# Side-chain preferences of a minibinder against an M67 family peptidase

The target is an M67 family peptidase from Bacillaceae, and the sequence used here may represent one domain of the protein. Its binding site combines a hydrophobic surface, formed by helix, strand and loop residues, with several charged side chains.

Target sequence: MDQNKKKQVCFLWKEAYDEMIRHCLQASPLEACGLLSGKGSSCEKVWRMINVEKSELSFAMDLGEMDRTFAAMKLADHKFTGIYHSHPTALPIPSDEDIRHSIYPHAFYFIISLKEPKPQVACYLIDQLEAAEVEIVIL

Starting minibinder, 68 residues: MKLSRRERREEEREQERESRRTLQNLLIKASENGGILDRERLAKVPDSPDKRELIRLVERRAAELAAQ

Computed backbone of the complex, before any changes:
């Protein structure tokens, strides 16, 4: 019974929250994906990425696009702080595949569900094959 | 043990997805670690166009840093 050792919080700017939602809605019924950046550990800016799998059930990013995006983050004096993708028809809960293939313990992992008419957003930190949901504080 | 043609195709697709995700992780880690690529992990990934692209991207970045 140790689910409250430390409360983990992700600070997410309103503009980034809105941009993730817009991207996910525009790509539906395909999964959308992208990266987030900010000063320090906050998520301030969204970088839309092309889902090269063009799929409703999976996503992958192009390595060249990722590399250029990281360079753009540095030019903006931003750090890479998060990753997102959408679940067009599933709850905002990471799948076993999401957990198995996420080894970014310092990046916030957002899932945007479009299963209901109002999009639902959840955020996780995934480490050692375990996902811990974190509170999102929109700024 | 012999897999059917369908089973071999599915195993190959899963291996490709696994490799792609590993390469993405290596790129993310390199970007956080000053452009340093984990060569030991990379060597374990099967050859692929994605693997060659990752190597090119990291080598270009290393060459740029050395020229500064």
């Amino acid at each position: 019974m140790d689910q409250n050792k430390k409360k983990q919080v992700c600070f997410l700017w309103k503009e980034a929250y809105d941009e993730m939602i817009r991207h996910c809605l525009q790509a539906s019924p395909l999964e959308a994906c992208g990266l987030l950046s900010g000063k320090g550990s906050s998520c301030e800016k969204v970088w839309r990425m092309i889902n090269v799998e063009k799929s409703e059930l999976s996503f992958a990013m192009d390595l060249g696009e990722m590399d250029r995006t990281f360079a753009a983050m540095k030019l903006a004096d931003h750090k890479f702080t998060g990753i997102y993708h959408s679940h067009p028809t599933a709850l905002p809960i990471p799948s076993d595949e999401d957990i198995r293939h996420s080894i970014y313990p310092h990046a916030f992992y957002f899932i945007i569900s479009l299963k209901e008419p109002k999009p639902q957003v959840a955020c996780y930190l995934i480490d050692q094959l375990e996902a811990a949901e974190v509170e999102i504080v929109i700024l | 043990m012999k897999l059917s043609r369908r089973e071999r195709r599915e195993e190959e697709r899963e291996q490709e997805r696994e490799s792609r995700r590993t390469l993405q992780n290596l790129l993310i880690k390199a970007s956080e670690n000053g452009g340093i690529l984990d060569r030991e992990r990379l060597a374990k990934v099967p050859d692929s166009p994605d693997k060659r692209e990752l190597i090119r991207l990291v080598e270009r970045r290393a060459a740029e840093l050395a020229a500064q």

All structures and outcomes described here are computational predictions, not experimental measurements. Every mutation is in the binder, and each mutant is built from and compared with the working design, the best sequence up to that point.

## Helix 1 and the hydrophobic surface

The first mutant is Arg20Leu/Ser31Leu. In helix 1, Arg20 forms a salt bridge with target Glu53, and Ser31 rests against target Phe70. The pair is predicted to be neutral, so the starting design is retained. Leu20 lies against target Ala60 and Leu63, while Leu31 keeps the contact with target Phe70. New nonpolar packing may roughly repay the lost salt bridge, although the two mutations cannot be assessed separately.

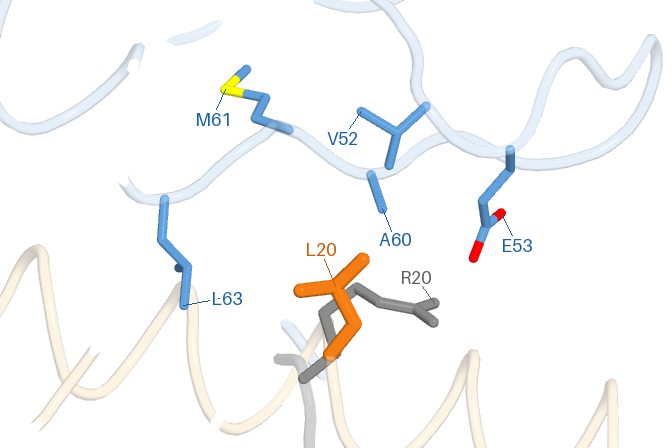
Arg20Leu, with the old side chain in gray, the new one in orange, and target Val52, Glu53, Ala60, Met61 and Leu63 in blue. Only one of the repeated predictions is pictured each time, with dashes for its possible hydrogen bonds; some don't hold up in repeat predictions, and the text doesn't count them.

Glu32Val replaces a helix 1 glutamate that only grazes target Phe80. The mutant scores far above the starting sequence and becomes the working design. Val32 packs against that phenylalanine, and the hydrogen bond from binder Asn25 moves from the backbone of target Ile103 to that of His101. A carboxylate is costly to shield from water, so removing it from beside an aromatic ring probably explains much of the gain.

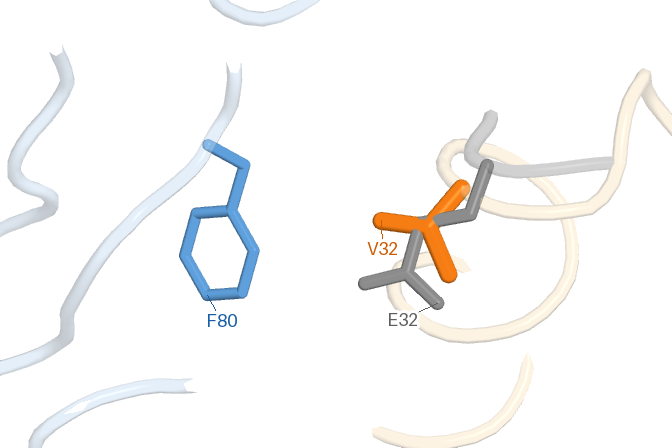
Glu32Val beside target Phe80.

Leu23Phe alters a helix 1 residue in marginal contact with target Leu63. It is predicted to be strongly deleterious, and Leu23 stays. Phe23 does pack against the target leucine, so the contacts alone do not explain the result. The larger, rigid ring may be hard to accommodate here.

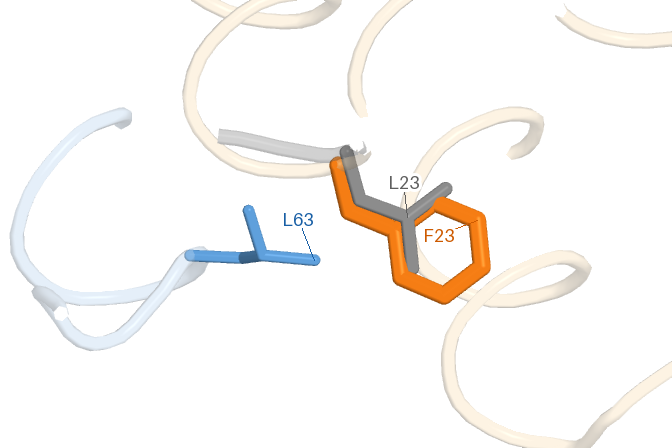
Leu23Phe beside target Leu63.

## Around the target's Ile103 loop

Asn25Gly removes a helix 1 side chain that hydrogen-bonds to the backbone of target His101 and lies against target Ile103. The mutation is predicted to be helpful and is carried forward. Gly25 only brushes target Ile103 and Tyr104, but binder Leu26 and Arg41 now pack against Ile103, and binder Arg21 reaches target Ala60. Binder Arg61 loses a hydrogen bond to the backbone of target Asp67. Glycine usually costs helix stability, but here the space it frees may let its neighbors settle against the loop.

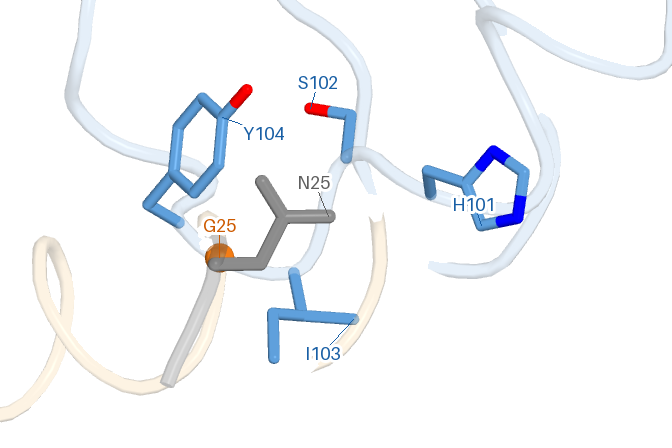
Asn25Gly with target His101, Ser102, Ile103 and Tyr104.

Leu26Met changes the adjacent helix 1 residue, now resting on target Ile103. The mutant scores below the working design and is set aside. Met26 makes only a glancing contact with the isoleucine. Binder Glu18 gains packing against target His101, and binder Arg21 trades its contact with target Ala60 for a hydrogen bond to the backbone of target Phe59. Branched leucine probably fits the loop better than flexible methionine.

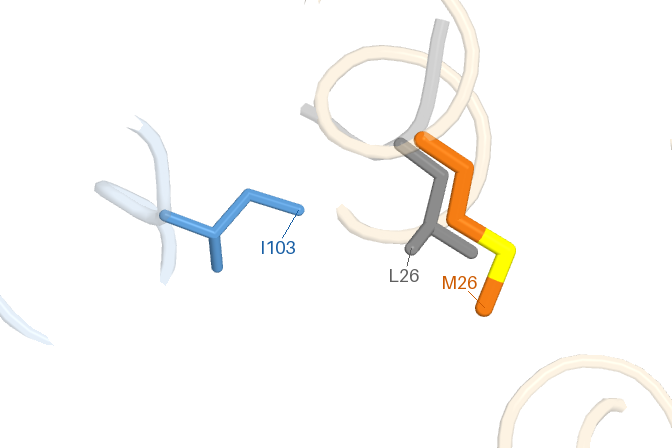
Leu26Met beside target Ile103.

In helix 2, Arg41Lys replaces another residue lying against target Ile103. It is predicted to destabilize the complex, and arginine is kept. Lys41 scarcely reaches the isoleucine, and binder Arg21 loses its contact with target Ala60. Because the charge is unchanged, the difference may lie in how lysine's shape and compact charge sit beside the loop, and lost packing need not be the whole cause.

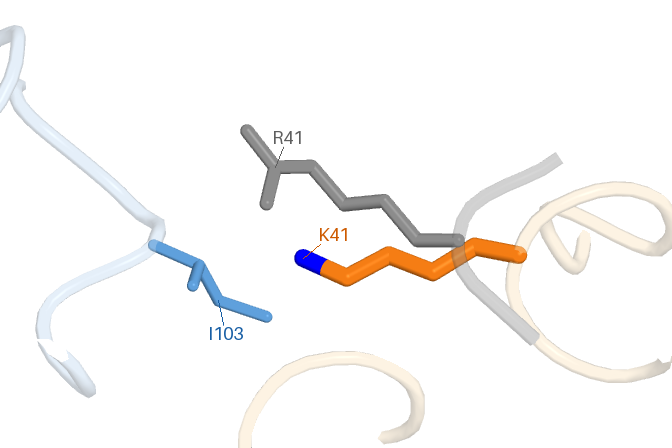
Arg41Lys beside target Ile103.

## Along the target helix from Leu63 to Lys74

Val32Ala/Arg60Lys changes the valine on target Phe80 and a helix 3 arginine paired with target Asp67. The combination is predicted to be harmless, but it brings no gain and is not adopted. Ala32 contacts target Phe70 and Phe80, while Lys60 has no lasting partner. Binder Asn33 now packs against target Lys79 and Phe80 and hydrogen-bonds to the latter's backbone, which may compensate for the smaller side chain at position 32.

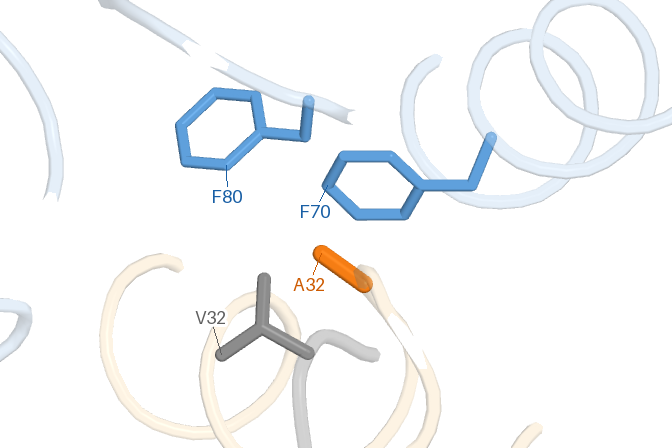
Val32Ala with target Phe70 and Phe80.

In Arg20Tyr/Gly35Tyr, the outgoing arginine pairs with target Glu53 and touches target Ala60, whereas the loop glycine has no persistent target contact. This mutant is expected to be a stronger binder and becomes the working design. Tyr20 packs against target Ala60, Met61 and Leu63 and hydrogen-bonds to the backbones of the latter two, while Tyr35 hydrogen-bonds to target Lys74. Binder Arg21 takes over the bridge to target Glu53, giving up packing against target Phe59 and Ala60 and a bridge to Asp98. Binder Glu18 and Gln24 gain packing against target His101 and Ala60, respectively. The combined packing and hydrogen bonding of Tyr20 is a plausible source of the gain, but neither mutation is tested alone.

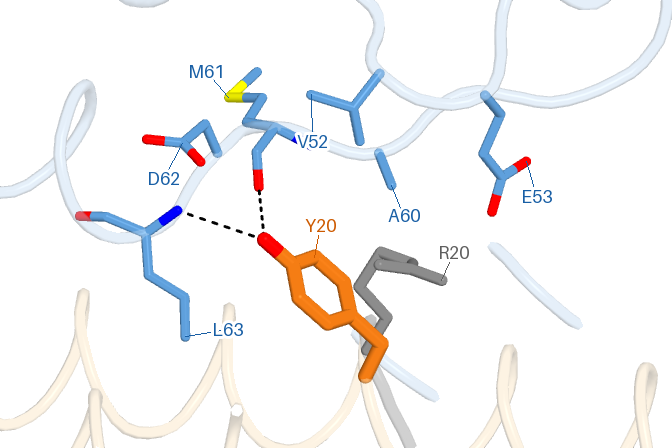
Arg20Tyr with target Val52, Glu53, Ala60, Met61, Asp62 and Leu63.

Tyr35Phe removes the hydroxyl from the loop residue bonded to target Lys74. The mutant scores level with the working design, which keeps its tyrosine. Phe35 makes no stable target contact, and the backbone hydrogen bond between binder Ser31 and target Lys74 also disappears. These bonds appear to add little, perhaps because water serves the lysine equally well.

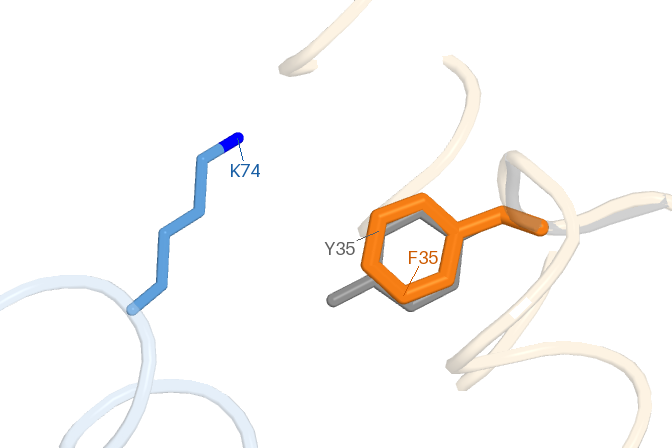
Tyr35Phe beside target Lys74.

Arg60Lys, now on its own, replaces the helix 3 arginine that bridges to target Asp67. The predicted effect is neutral, and Arg60 remains. Lys60 again lacks a steady partner. The bridge may be redundant, since binder Arg61 also pairs with this aspartate.

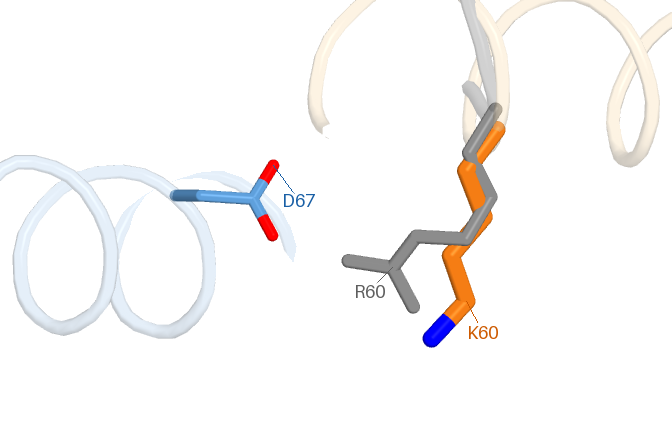
Arg60Lys beside target Asp67.

Ile28Met changes a helix 1 residue nestled among target Met66, Phe70, Phe80 and Tyr104. It is predicted to leave the stability of the complex about the same, and Ile28 is retained. Met28 keeps the first three partners and exchanges target Tyr104 for Ile83, suggesting that this pocket accepts more than one hydrophobic shape.

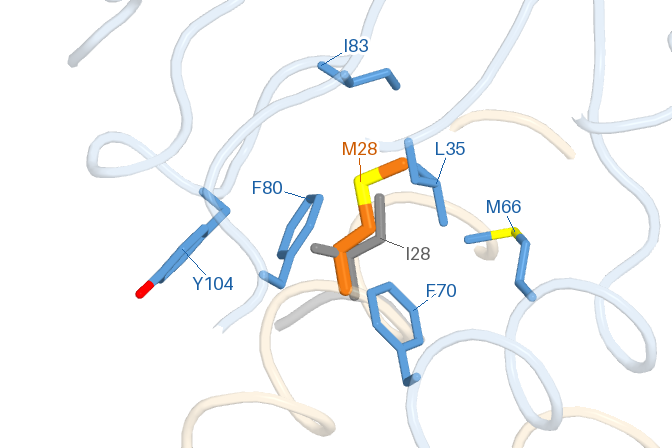
Ile28Met among target Leu35, Met66, Phe70, Phe80, Ile83 and Tyr104.

## Polar contacts of helix 1

Glu18Thr/Arg41Val alters two helices. Glu18 forms a salt bridge with target Arg100 and both packs against and hydrogen-bonds to target His101, while Arg41 lies against target Ile103. The mutant scores on a par with the working design and is not taken forward. Thr18 keeps only the histidine packing, Val41 has no sustained target contact, and binder Glu14 comes near the like-charged target Glu97. The contacts do not explain why these losses are tolerated. Unless Thr18 compensates, packing from position 41 is dispensable in this background, despite the earlier result with lysine.

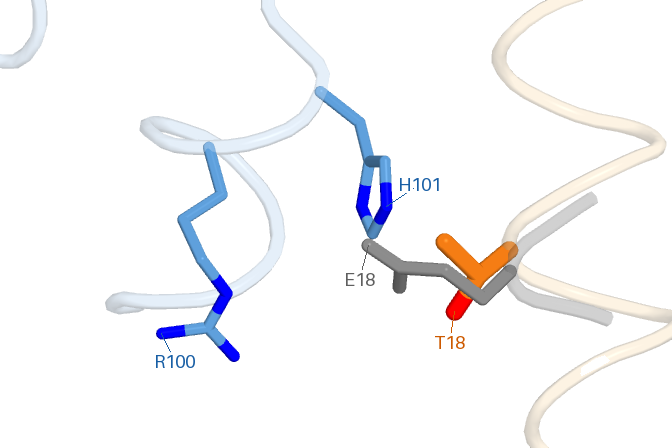
Glu18Thr with target Arg100 and His101.

Gln24Lys replaces a glutamine that sits against target Ala60, Met61 and Met66 and hydrogen-bonds to the Met61 backbone. It is predicted to be very harmful and is rejected. The mutant cannot be placed reliably on the target, so its contacts are unknown. A likely explanation is that lysine brings a charge into a largely nonpolar setting and cannot reproduce the hydrogen bonding of the neutral amide.

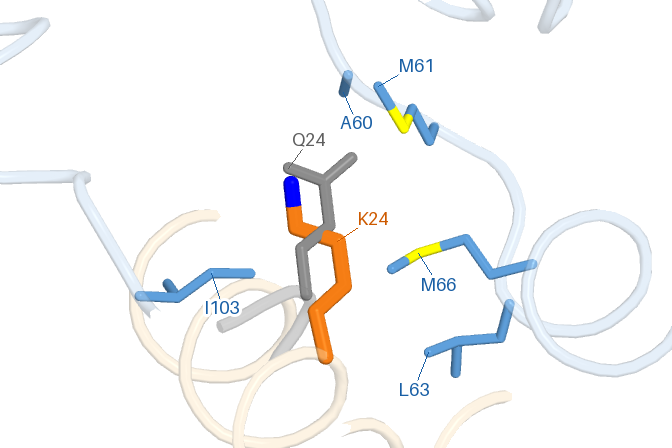
Gln24Lys with target Ala60, Met61, Leu63, Met66 and Ile103.

Glu18Asp shortens the acidic side chain that engages target Arg100 and His101. The mutation is predicted to be neutral, leaving the working design unchanged. Asp18 preserves the salt bridge and hydrogen bond and adds a backbone hydrogen bond with the histidine, though it no longer packs there. Binder Arg21 switches its bridge from target Glu53 to Asp98 and gains contact with target Phe59. Either acid seems able to reach this part of the site.

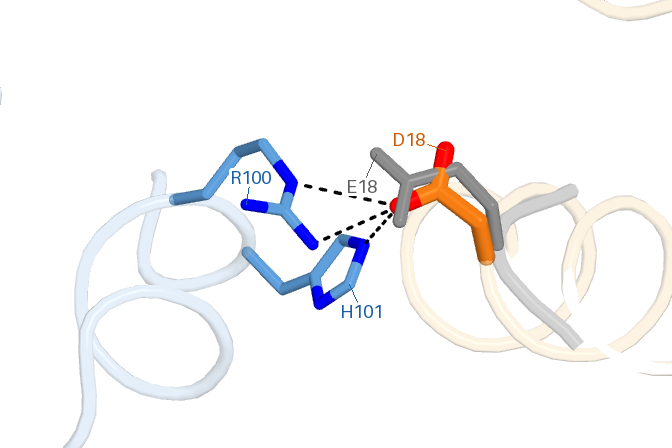
Glu18Asp with target Arg100 and His101.

## The nonpolar face of helix 1 and its margins

Ile28Leu shifts the branch point of the side chain held among target Met66, Phe70, Phe80 and Tyr104. The mutant is expected to bind about as well as the working design, which stays in place. Leu28 loses the methionine contact but keeps the aromatic partners, again consistent with an adaptable hydrophobic pocket.

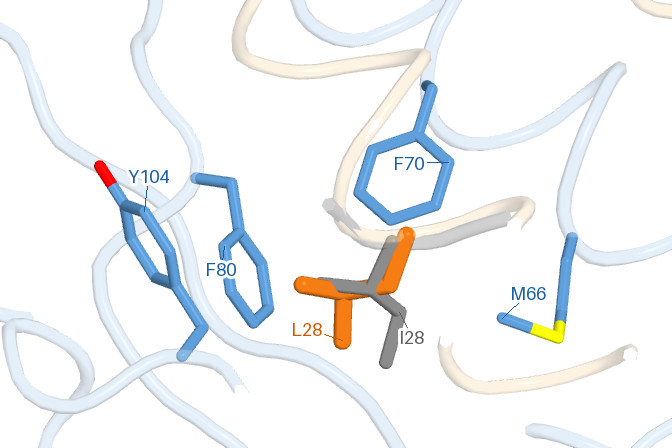
Ile28Leu among target Met66, Phe70, Phe80 and Tyr104.

Thr22Leu/Tyr35Phe changes a helix 1 threonine that skims target His101 and the loop tyrosine bonded to target Lys74. The pair is predicted to be neither helpful nor harmful and is not kept. Leu22 remains at the fringe of the histidine, target Lys74 loses its bonds with binder positions 31 and 35, and binder Arg17 gains contact with target Glu53. Position 22 is probably too peripheral for added hydrophobicity to count.

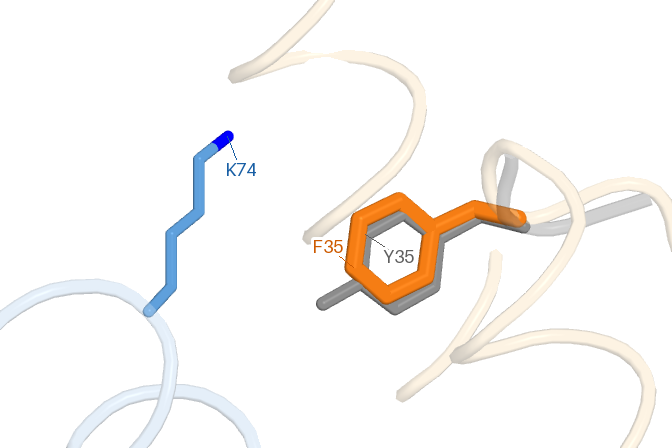
Tyr35Phe shown with target Lys74.

In Ser31Ile/Leu65Lys, the original serine touches target Phe70 and shares a backbone hydrogen bond with target Lys74, while Leu65 in helix 3 has no regular target contact. The mutant scores about the same as the working design, which is retained. Ile31 still meets the phenylalanine, Lys65 stays unengaged, and the bonds from binder positions 31 and 35 to target Lys74 are lost. Binder Arg21 leaves target Glu53 for Phe59, Ala60 and Asp98, and binder Gln24 loses contact with target Ala60. As with leucine earlier, a larger hydrophobic residue at position 31 shows no evident advantage.

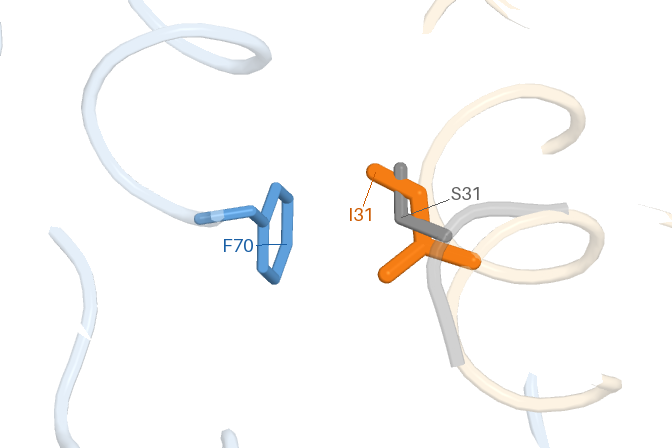
Ser31Ile beside target Phe70.

Leu23Phe is tested again, now with Tyr20, Gly25 and Tyr35 present and Leu23 still only brushing target Leu63. The mutant is expected to be a far weaker binder and is discarded. No dependable bound arrangement emerges, so there are no new contacts to interpret. A large penalty in two backgrounds suggests that the ring itself fits poorly, possibly by disturbing how helix 1 sits.

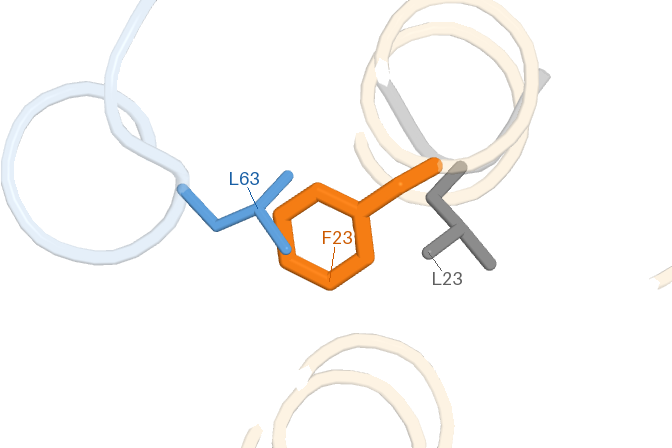
Leu23Phe, overlaid on the working design's pose, beside target Leu63.

## What the site asks of a binder

The best design overall carries Arg20Tyr/Asn25Gly/Glu32Val/Gly35Tyr. It scores far above the start, and its interface is predicted with confidence.

Final sequence: MKLSRRERREEEREQERESYRTLQGLLIKASVNGYILDRERLAKVPDSPDKRELIRLVERRAAELAAQ

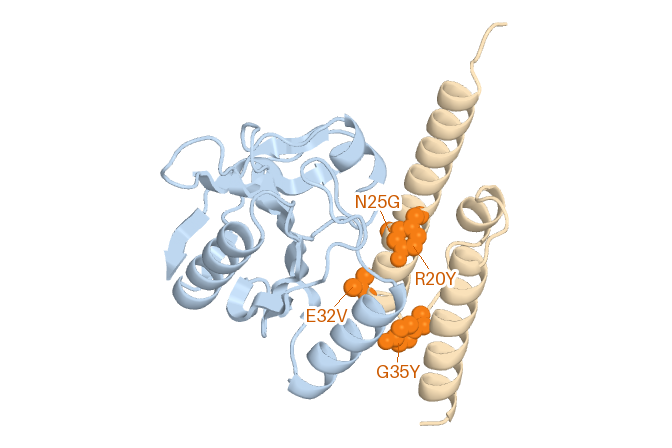
The whole final complex, with the target in pale blue, the binder in pale orange, and side chains that differ from the start as orange spheres.

Helix 1 carries most of the modelled interface. The predictions favor a small nonpolar residue at binder position 32, against target Phe80, and a hydrophobic one at 28, where isoleucine, leucine and methionine perform alike. Binder Leu27 and Leu57 add packing around target Leu63 but are not varied. Beside target Ile103, glycine is preferred to asparagine at position 25, and leucine to methionine at 26. Near target Met61, the favored design has Gln24 and Tyr20, both combining packing with hydrogen bonds to the target backbone, although the benefit of Tyr20 is seen only together with Tyr35.

The polar contacts from binder positions 18, 31, 35 and 60 appear more forgiving. The predictions argue most strongly against phenylalanine at 23, lysine at 24 and glutamate at 32, and they also disfavor lysine in place of Arg41. Overall, they favor a closely fitting helix that presents uncharged side chains of suitable size to the hydrophobic center of the site.